Antibody Fv variants against a NIPSNAP domain-containing protein

The starting design is an antibody Fv that sits across helices and loops of a NIPSNAP domain-containing protein from Nonomuraea.

Target sequence, possibly a single domain of the protein: MAAIAATPFVLMYAAAMAPQWITDHRLASLENRALKHPLPPGTTFGGSEPQGPVTGDSGDCWAGFAFSLRTERPPEEIKRYYEAAPFMRTDAHFFELSVSALQESADHVSVAVDTISSGTGDLRCW

Starting design: VH: QVQLVQSGAEVKKPGASVKVSCKASGYTFDDYEIHWVRQAPGQGLEWMGYIDPEDGVTKYNEKFRGKATMTSDTSASTAYMELSSLRSDDTAVYYCARYGDQTPGLAYWGQGTTVTVSS VL: DIVMTQSPSTLSASVGDRVTITCKASQDIFFFLAWYQQKPGKAPKLLISDATTLQSGVPSRFSGSGSGTEFTLTISSLQPDDFATYFCQQFDDTSWTFGQGTKLEIK

Folding the sequences together gives this model.
Amino acid sequence: MAAIAATPFVLMYAAAMAPQWITDHRLASLENRALKHPLPPGTTFGGSEPQGPVTGDSGDCWAGFAFSLRTERPPEEIKRYYEAAPFMRTDAHFFELSVSALQESADHVSVAVDTISSGTGDLRCW
Amino acid sequence: QVQLVQSGAEVKKPGASVKVSCKASGYTFDDYEIHWVRQAPGQGLEWMGYIDPEDGVTKYNEKFRGKATMTSDTSASTAYMELSSLRSDDTAVYYCARYGDQTPGLAYWGQGTTVTVSS
Amino acid sequence: DIVMTQSPSTLSASVGDRVTITCKASQDIFFFLAWYQQKPGKAPKLLISDATTLQSGVPSRFSGSGSGTEFTLTISSLQPDDFATYFCQQFDDTSWTFGQGTKLEIK
């Protein structure tokens, strides 16, 4: 019974950390969808960055991810392509999403997706 | 090989509801949205919306908001679309579809499900 | 919503003809356009995506051109298998829309 009734401290820790685990899961899901989205024509994948840290202010969580594309297409075309993608959707969790694209070299464009989400209970966002 | 197989034809009375299924095979179901497209008799194609099986998030064409409800069951690799409060002008063929492997165009389509609403 | 307008609504042609179908968008959609072929009783078949990119298994007599607001689908030498209805579709906005269709009939 003692082992099954695990200490109340384990249960309280899990309850305290659940908001962080939910935030992390939703961000990872968004990144996975973005990386699996079909590439623009004439484009190949150039690599990805690990997800950035979740930070924030006043309970709003800020986070994002980035990846590189090998392409001859200009950054503004790449930005518009991803802005139209189904994964760029707001909901009760992600209430702001934005895409930026920057020329890294003659044939590479960096794409960054930045999010703002509700961080109620997630201490990283305070 | 990617396949989308839909449930069979349905005949319904006005006011009833219907749930169309779309079973996917040949790929990882959670990796792609499932889109729904309607075609009324003798008419063009209308995009109805999509569901993302990974997190259950949906996007609806405003015309079908409140009419259509899209769901999925990952364990069955199946997407569903329910139409409520059926009217005679809901008579149409309903398709499910998925992105191509190398293109955002809809390359994979179900065979279509005919829904007939008559009094 | 972005309105996609096709012309003509119906086109009569003979085997061997060069045919052109036009699609106009109500706003600039860049190159974010697909073309589909549909035969009676069948699901649509993707022919061209991104305005010009021919899909695997589609005959080379099909070609797409255009950007911005005006797009064309061209069949260089019409074959019997090409008599069908053709649809354009934009994917620039998350609320996708199709053109009303162009029926290509045998003359």
């Amino acid at each position: 019974m003692a082992a099954i009734a695990a200490t109340p401290f384990v249960l309280m820790y899990a309850a305290a950390m659940a908001p962080q685990w939910i935030t992390d899961h939703r961000l990872a899901s968004l990144e996975n969808r973005a990386l699996k989205h079909p590439l623009p024509p004439g484009t190949t994948f150039g690599g990805s960055e690990p997800q950035g840290p979740v930070t924030g202010d006043s309970g709003d969580c800020w986070a994002g991810f980035a990846f590189s594309l090998r392409t001859e297409r200009p950054p503004e075309e790449i930005k518009r392509y991803y802005e139209a993608a189904p994964f760029m959707r707001t909901d009760a969790h992600f209430f702001e999403l934005s895409v930026s694209a920057l020329q890294e070299s003659a044939d590479h464009v960096s794409v960054a997706v930045d999010t703002i989400s509700s961080g109620t209970g997630d201490l990283r966002c305070w | 090989q990617v396949q989308l197989v839909q449930s069979g034809a349905e005949v319904k009375k006005p006011g009833a509801s219907v749930k169309v299924s779309c079973k996917a095979s040949g790929y990882t179901f959670d990796d792609y949205e499932i889109h729904w497209v309607r075609q009324a008799p003798g008419q063009g194609l209308e995009w109805m919306g999509y569901i993302d099986p990974e997190d259950g998030v949906t996007k609806y064409n405003e015309k079908f908001r409140g009419k259509a409800t899209m769901t999925s069951d990952t364990s069955a690799s199946t997407a569903y679309m329910e139409l409520s409060s059926l009217r005679s002008d809901d008579t149409a063929v309903y398709y499910c579809a998925r992105y191509g492997d190398q293109t955002p165009g809809l390359a994979y389509w179900g065979q279509g499900t005919t829904v007939t609403v008559s009094s | 919503d972005i309105v996609m307008t096709q012309s003509p609504s119906t086109l009569s042609a003979s085997v061997g003809d060069r045919v052109t179908i036009t699609c106009k968008a109500s706003q600039d959609i860049f190159f974010f356009l697909a073309w589909y072929q549909q035969k009676p009783g069948k699901a649509p078949k993707l022919l061209i995506s991104d305005a010009t990119t021919l899909q695997s298994g589609v005959p080379s007599r099909f070609s797409g051109s255009g950007s911005g607001t005006e797009f064309t689908l061209t069949i260089s030498s019409l074959q019997p298998d090409d008599f069908a209805t053709y649809f354009c579709q934009q994917f620039d906005d998350t609320s996708w829309t199709f053109g009303q269709g162009t029926k290509l009939e045998i003359k």

All structures and effects on binding are computational predictions, not measurements. Binder residues are marked HC (heavy chain) or LC (light chain), and unmarked residues belong to the target. Numbering is sequential along each chain and follows no antibody scheme.

The HC sets acidic side chains against a basic patch: HC E33, HC D52 and HC E54 form salt bridges with R33, HC D52 and HC D55 with R89, and HC D31 with K36. Nearby, HC Y50 rests on P86. The LC contributes an aromatic row, LC F30 to LC F32, spread over P41, R73, E77, R80 and Y81, while LC D92 pairs with R80.

The first variant changes F to Y at LC position 30 and F to D at LC position 91. LC F30 lies against E77 and R80, and LC F91 grazes A84. Predicted binding is reduced. The variant cannot be placed reliably, so its contacts are unknown. Putting a charge in place of a ring at LC position 91 may disturb local packing, but either mutation could be responsible.

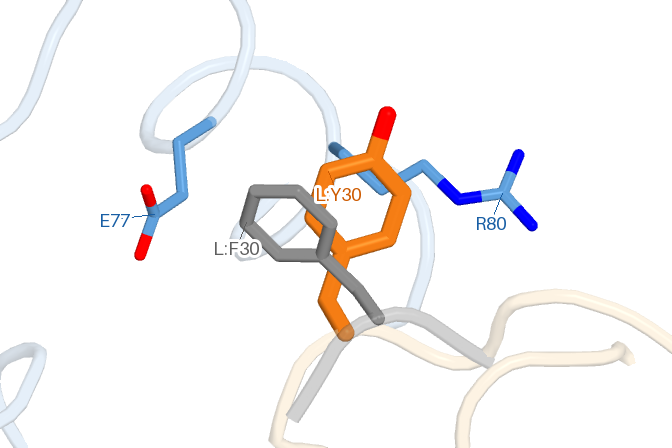
F to Y at LC position 30 beside E77 and R80, with the old side chain in gray, the new one in orange and target residues in blue. Only one of the repeated predictions is pictured each time, with dashes for its possible hydrogen bonds; some don't hold up in repeat predictions, and the text doesn't count them.

The next variant changes T to S at HC position 103, which brushes P38, and D to G at LC position 28, which has a backbone hydrogen bond to R80. The modelled interface improves greatly, and both mutations are kept. HC S103 still brushes P38, while LC G28 has no stable contact. Elsewhere, HC E33 gains a hydrogen bond to the F87 backbone, HC D55 pairs with R26 and LC F31 reaches Y81, although some HC contacts with R33 and K36 lapse. The smaller residues may let the loops settle differently, but their contributions cannot be separated.

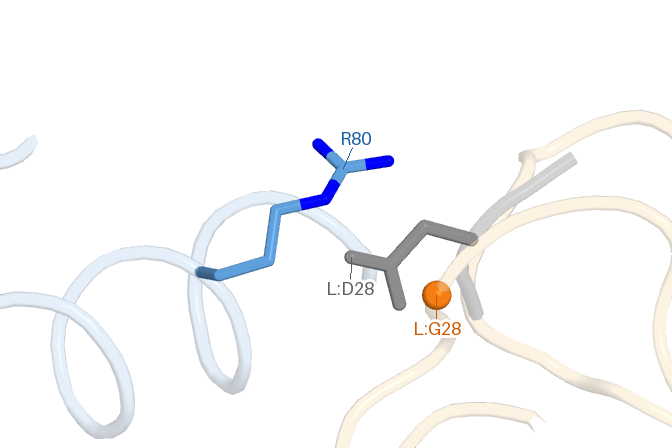
D to G at LC position 28, shown with R80.

Three HC mutations follow: D to I at position 31, E to M at position 33 and S to D at position 103. HC D31 pairs with K36, HC E33 pairs with R33 and contacts P86 and F87, and HC S103 skims P38. This variant is predicted to bind far worse. No dependable placement emerges, but removing acidic partners of both R33 and K36 is a plausible cause.

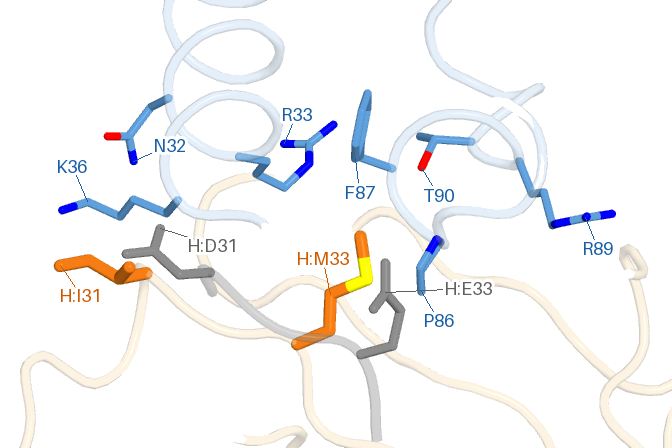
E to M at HC position 33 and D to I at HC position 31, with target residues including R33, K36, P86 and F87.

Another variant changes E to L at HC position 33, the partner of R33, and D to G at HC position 101, which lightly touches P38. The modelled interface deteriorates sharply. Leucine keeps the packing against P86 but loses the R33 salt bridge and the F87 hydrogen bond, and HC D55 parts from R26. HC G101 stays at the edge of P38. The lost carboxylate at HC position 33 is the likelier cause, though glycine may also loosen its loop.

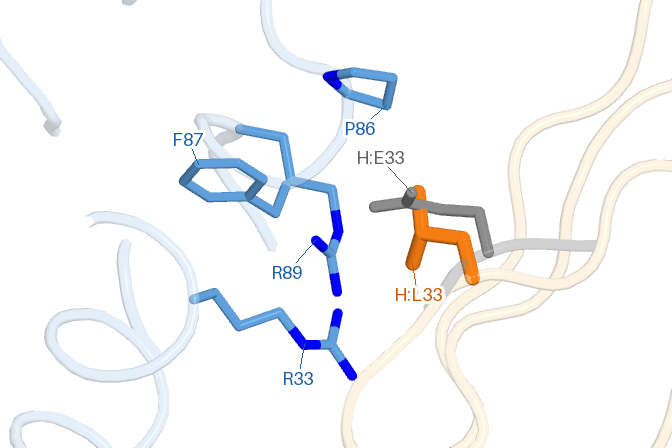
E to L at HC position 33, shown with R33, P86, F87 and R89.

A single mutation, V to Y at HC position 57, replaces a residue lying against R89. Predicted binding is improved, and the tyrosine joins the best design so far. Its partner is still R89, so the gain may come from the broader face that a ring offers to an arginine.

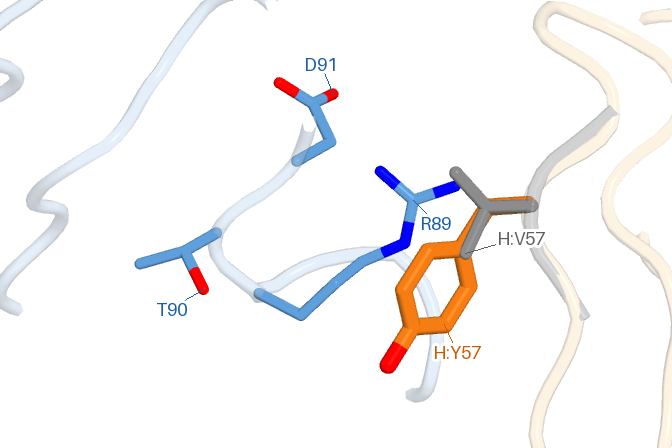
V to Y at HC position 57, shown with R89, T90 and D91.

The next variant combines Y to I at HC position 99, D to V at LC position 92 and S to P at LC position 95. HC Y99 now only grazes H37, P38 and F87, LC D92 has a salt bridge and a backbone hydrogen bond with R80, and LC S95 has no lasting contact. Predicted binding is essentially unchanged, and the variant is set aside. LC V92 keeps the backbone bond without the salt bridge, HC I99 grazes H37 and P38, and new packing appears between LC W96 and P86 and between LC F32 and A84. Gains and losses may cancel.

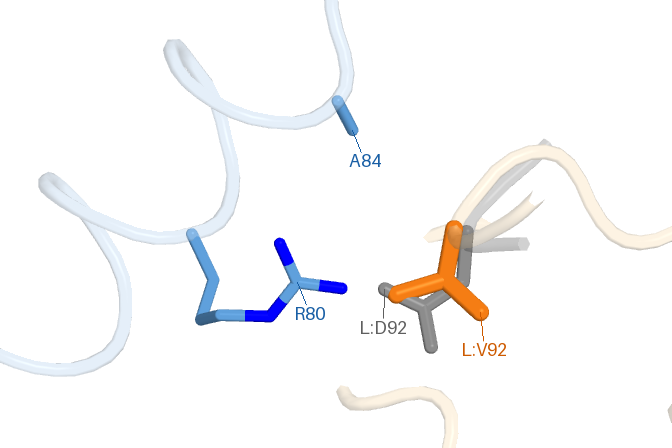
D to V at LC position 92, shown with R80 and A84.

E to F at HC position 33 is then tested alone, replacing the glutamate that contacts R33, P86 and F87. The variant is predicted to bind worse. The ring covers P86 and F87, but the position loses its salt bridge and hydrogen bond, and HC Y50 loses its bond to the P86 backbone. Although HC E54 picks up R33, nonpolar packing appears not to replace what the glutamate provides.

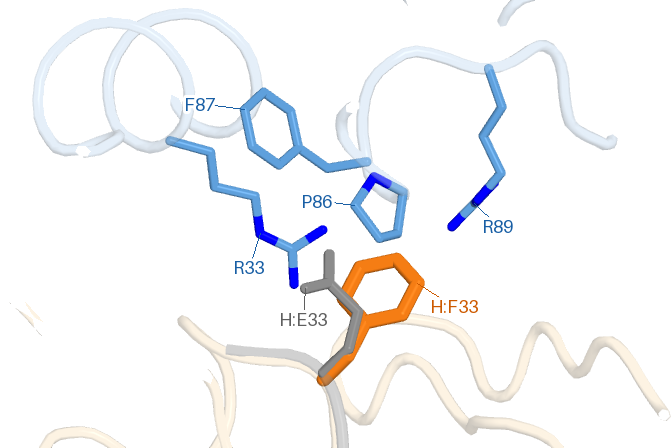
E to F at HC position 33, shown with R33, P86, F87 and R89.

Two LC mutations come next: F to Y at position 32, which rests on R80 and Y81, and D to E at position 93, which just reaches R80. Predicted binding is greatly reduced. LC Y32 hydrogen bonds to the E77 backbone and keeps Y81 but leaves R80, and LC E93 has no stable contact. LC F31 also loses P40 and Y81, and LC D92 its backbone bond to R80. Accommodating the hydroxyl may displace the aromatic row, though the pair of mutations leaves this uncertain.

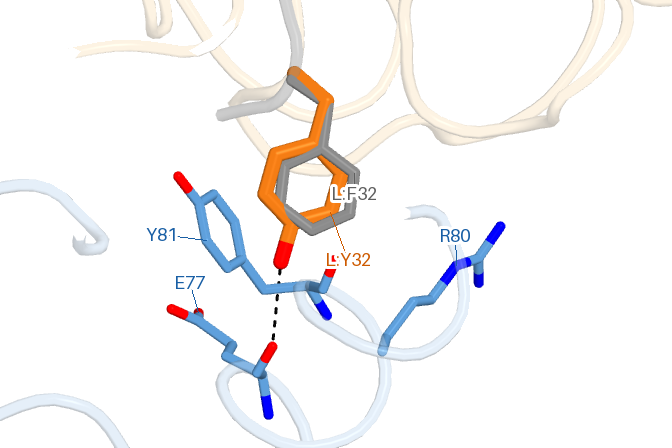
F to Y at LC position 32, shown with E77, R80 and Y81.

The following variant changes Y to M at HC position 50 and Y to D at HC position 57. HC Y50 lies on P86 and hydrogen bonds to its backbone, while HC Y57 lies on R89. The modelled interface deteriorates. Methionine reaches P86 and R89 without the hydrogen bond, and HC D57 only skims T90 and D91. The missing bond and the placing of an acid near D91 may both contribute.

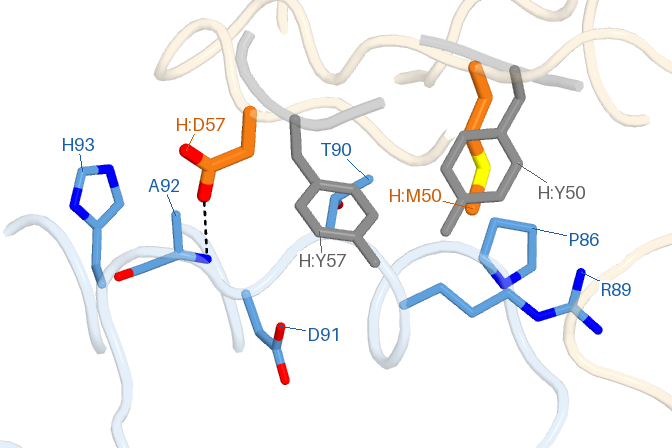
Y to D at HC position 57 and Y to M at HC position 50, with target residues including P86, R89 and D91.

Y to I at HC position 99 and S to P at LC position 95 return, now with D to T at HC position 30. HC Y99 grazes H37, P38 and F87, LC S95 has no lasting contact, and HC D30 brushes R33. This variant is predicted to bind better and becomes the best design so far. HC I99 settles against P38, HC T30 still brushes R33, and LC P95 remains without a partner. LC W96 again meets P86 and HC E54 hydrogen bonds to H25, while HC E33 loses its bond to F87. Proline may help position the neighboring tryptophan. The advantage over the earlier combination could reflect keeping LC D92, adding HC T30, or both.

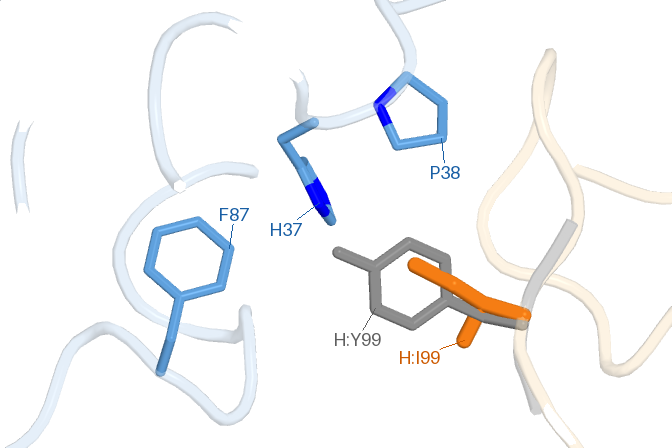
Y to I at HC position 99, shown with H37, P38 and F87.

G to T at HC position 100 adds a side chain where glycine lightly touches P38. Predicted binding is reduced. Threonine makes the same marginal contact, and HC E54 loses H25. The local contacts explain little, but the loop may need the backbone freedom of glycine.

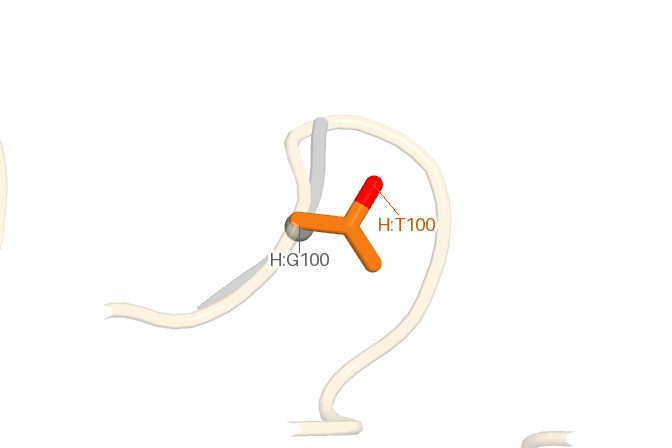
G to T at HC position 100, with no target residue close enough to be drawn.

Another variant changes D to N at HC position 55, S to D at HC position 103 and F to Y at LC position 31. HC D55 pairs with R89 while lying near the like-charged D91, HC S103 skims P38, and LC F31 covers P41, R73, E77 and Y81. The modelled interface deteriorates markedly. HC N55 loses the salt bridge, HC D103 still skims P38, and LC Y31 gains a hydrogen bond to E77 but leaves R73. HC D52 no longer packs against R89, and new HC Y57 contacts with D91 and A92 do not compensate. A looser hold on R89 is one possible cause.

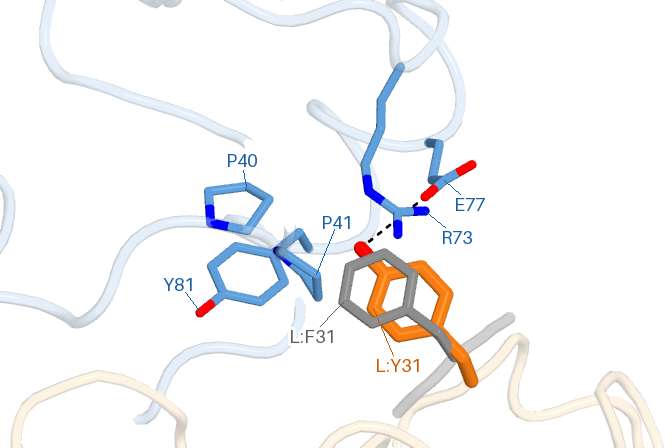
F to Y at LC position 31, shown with P40, P41, R73, E77 and Y81.

E to L at HC position 33 is next combined with P to W at HC position 104 and F to N at LC position 31. HC E33 contacts R33 and P86, HC P104 rests on Y81, and LC F31 covers P41, R73, E77 and Y81. The variant is predicted to bind much worse. Its position on the target is unresolved, so the lost charge, the bulky tryptophan and the lost phenyl ring all remain candidate causes.

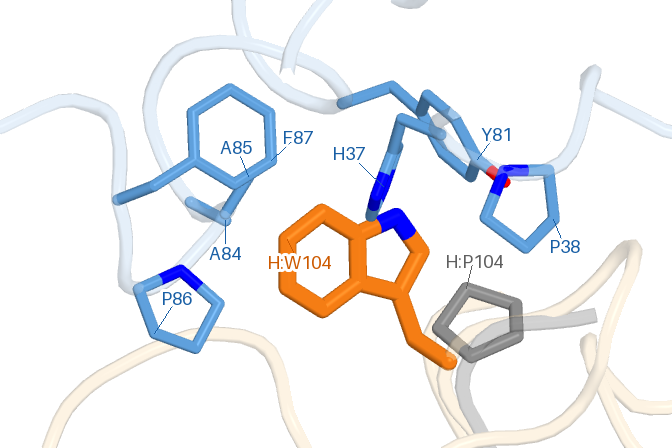
P to W at HC position 104, laid onto the earlier design's pose, with target residues including P38, Y81, A84 and P86.

Q to L at HC position 102 replaces a residue at the fringe of P38 and L39. Predicted binding stays about level, and glutamine is retained. Leucine remains just as peripheral, which probably leaves it little surface to bury. HC E54 loses H25 here too, suggesting that this bond matters little alone.

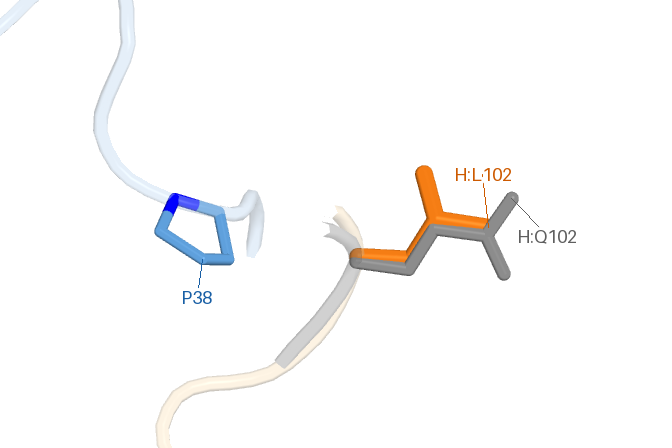
Q to L at HC position 102, shown with P38.

The best design overall carries HC T30, HC Y57, HC I99, HC S103, LC G28 and LC P95. It is predicted to bind far better than the starting design, and its interface is modelled with confidence.

Final design: VH: QVQLVQSGAEVKKPGASVKVSCKASGYTFTDYEIHWVRQAPGQGLEWMGYIDPEDGYTKYNEKFRGKATMTSDTSASTAYMELSSLRSDDTAVYYCARIGDQSPGLAYWGQGTTVTVSS VL: DIVMTQSPSTLSASVGDRVTITCKASQGIFFFLAWYQQKPGKAPKLLISDATTLQSGVPSRFSGSGSGTEFTLTISSLQPDDFATYFCQQFDDTPWTFGQGTKLEIK

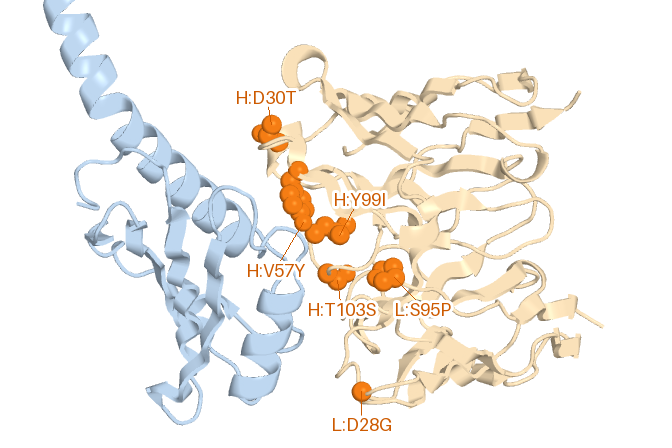
The whole final complex, with the target in pale blue, the binder in pale orange and side chains that differ from the start as orange spheres.

The predictions favor a binder that meets this target's basic residues with acids: HC E33 and HC D52 at R33, HC D52 and HC D55 at R89, HC D31 at K36 and LC D92 at R80. The evidence is firmest for HC E33, since every variant with a nonpolar residue there fares worse, including a single mutant. Rings carry much of the rest, with HC Y57 on R89, HC Y50 and LC W96 on P86, HC P104 on Y81, and phenylalanines at LC positions 30 to 32 around E77, R80 and Y81. Near P38, the favored design has a compact hydrophobic residue at HC position 99, glycine at HC position 100 and a small neutral residue at HC position 103. The predictions argue against trading HC E33 for nonpolar packing or HC G100 for threonine. With less certainty, because these mutations appear only in combinations, they also disfavor tyrosines in the LC aromatic row and aspartate at HC positions 57 and 103.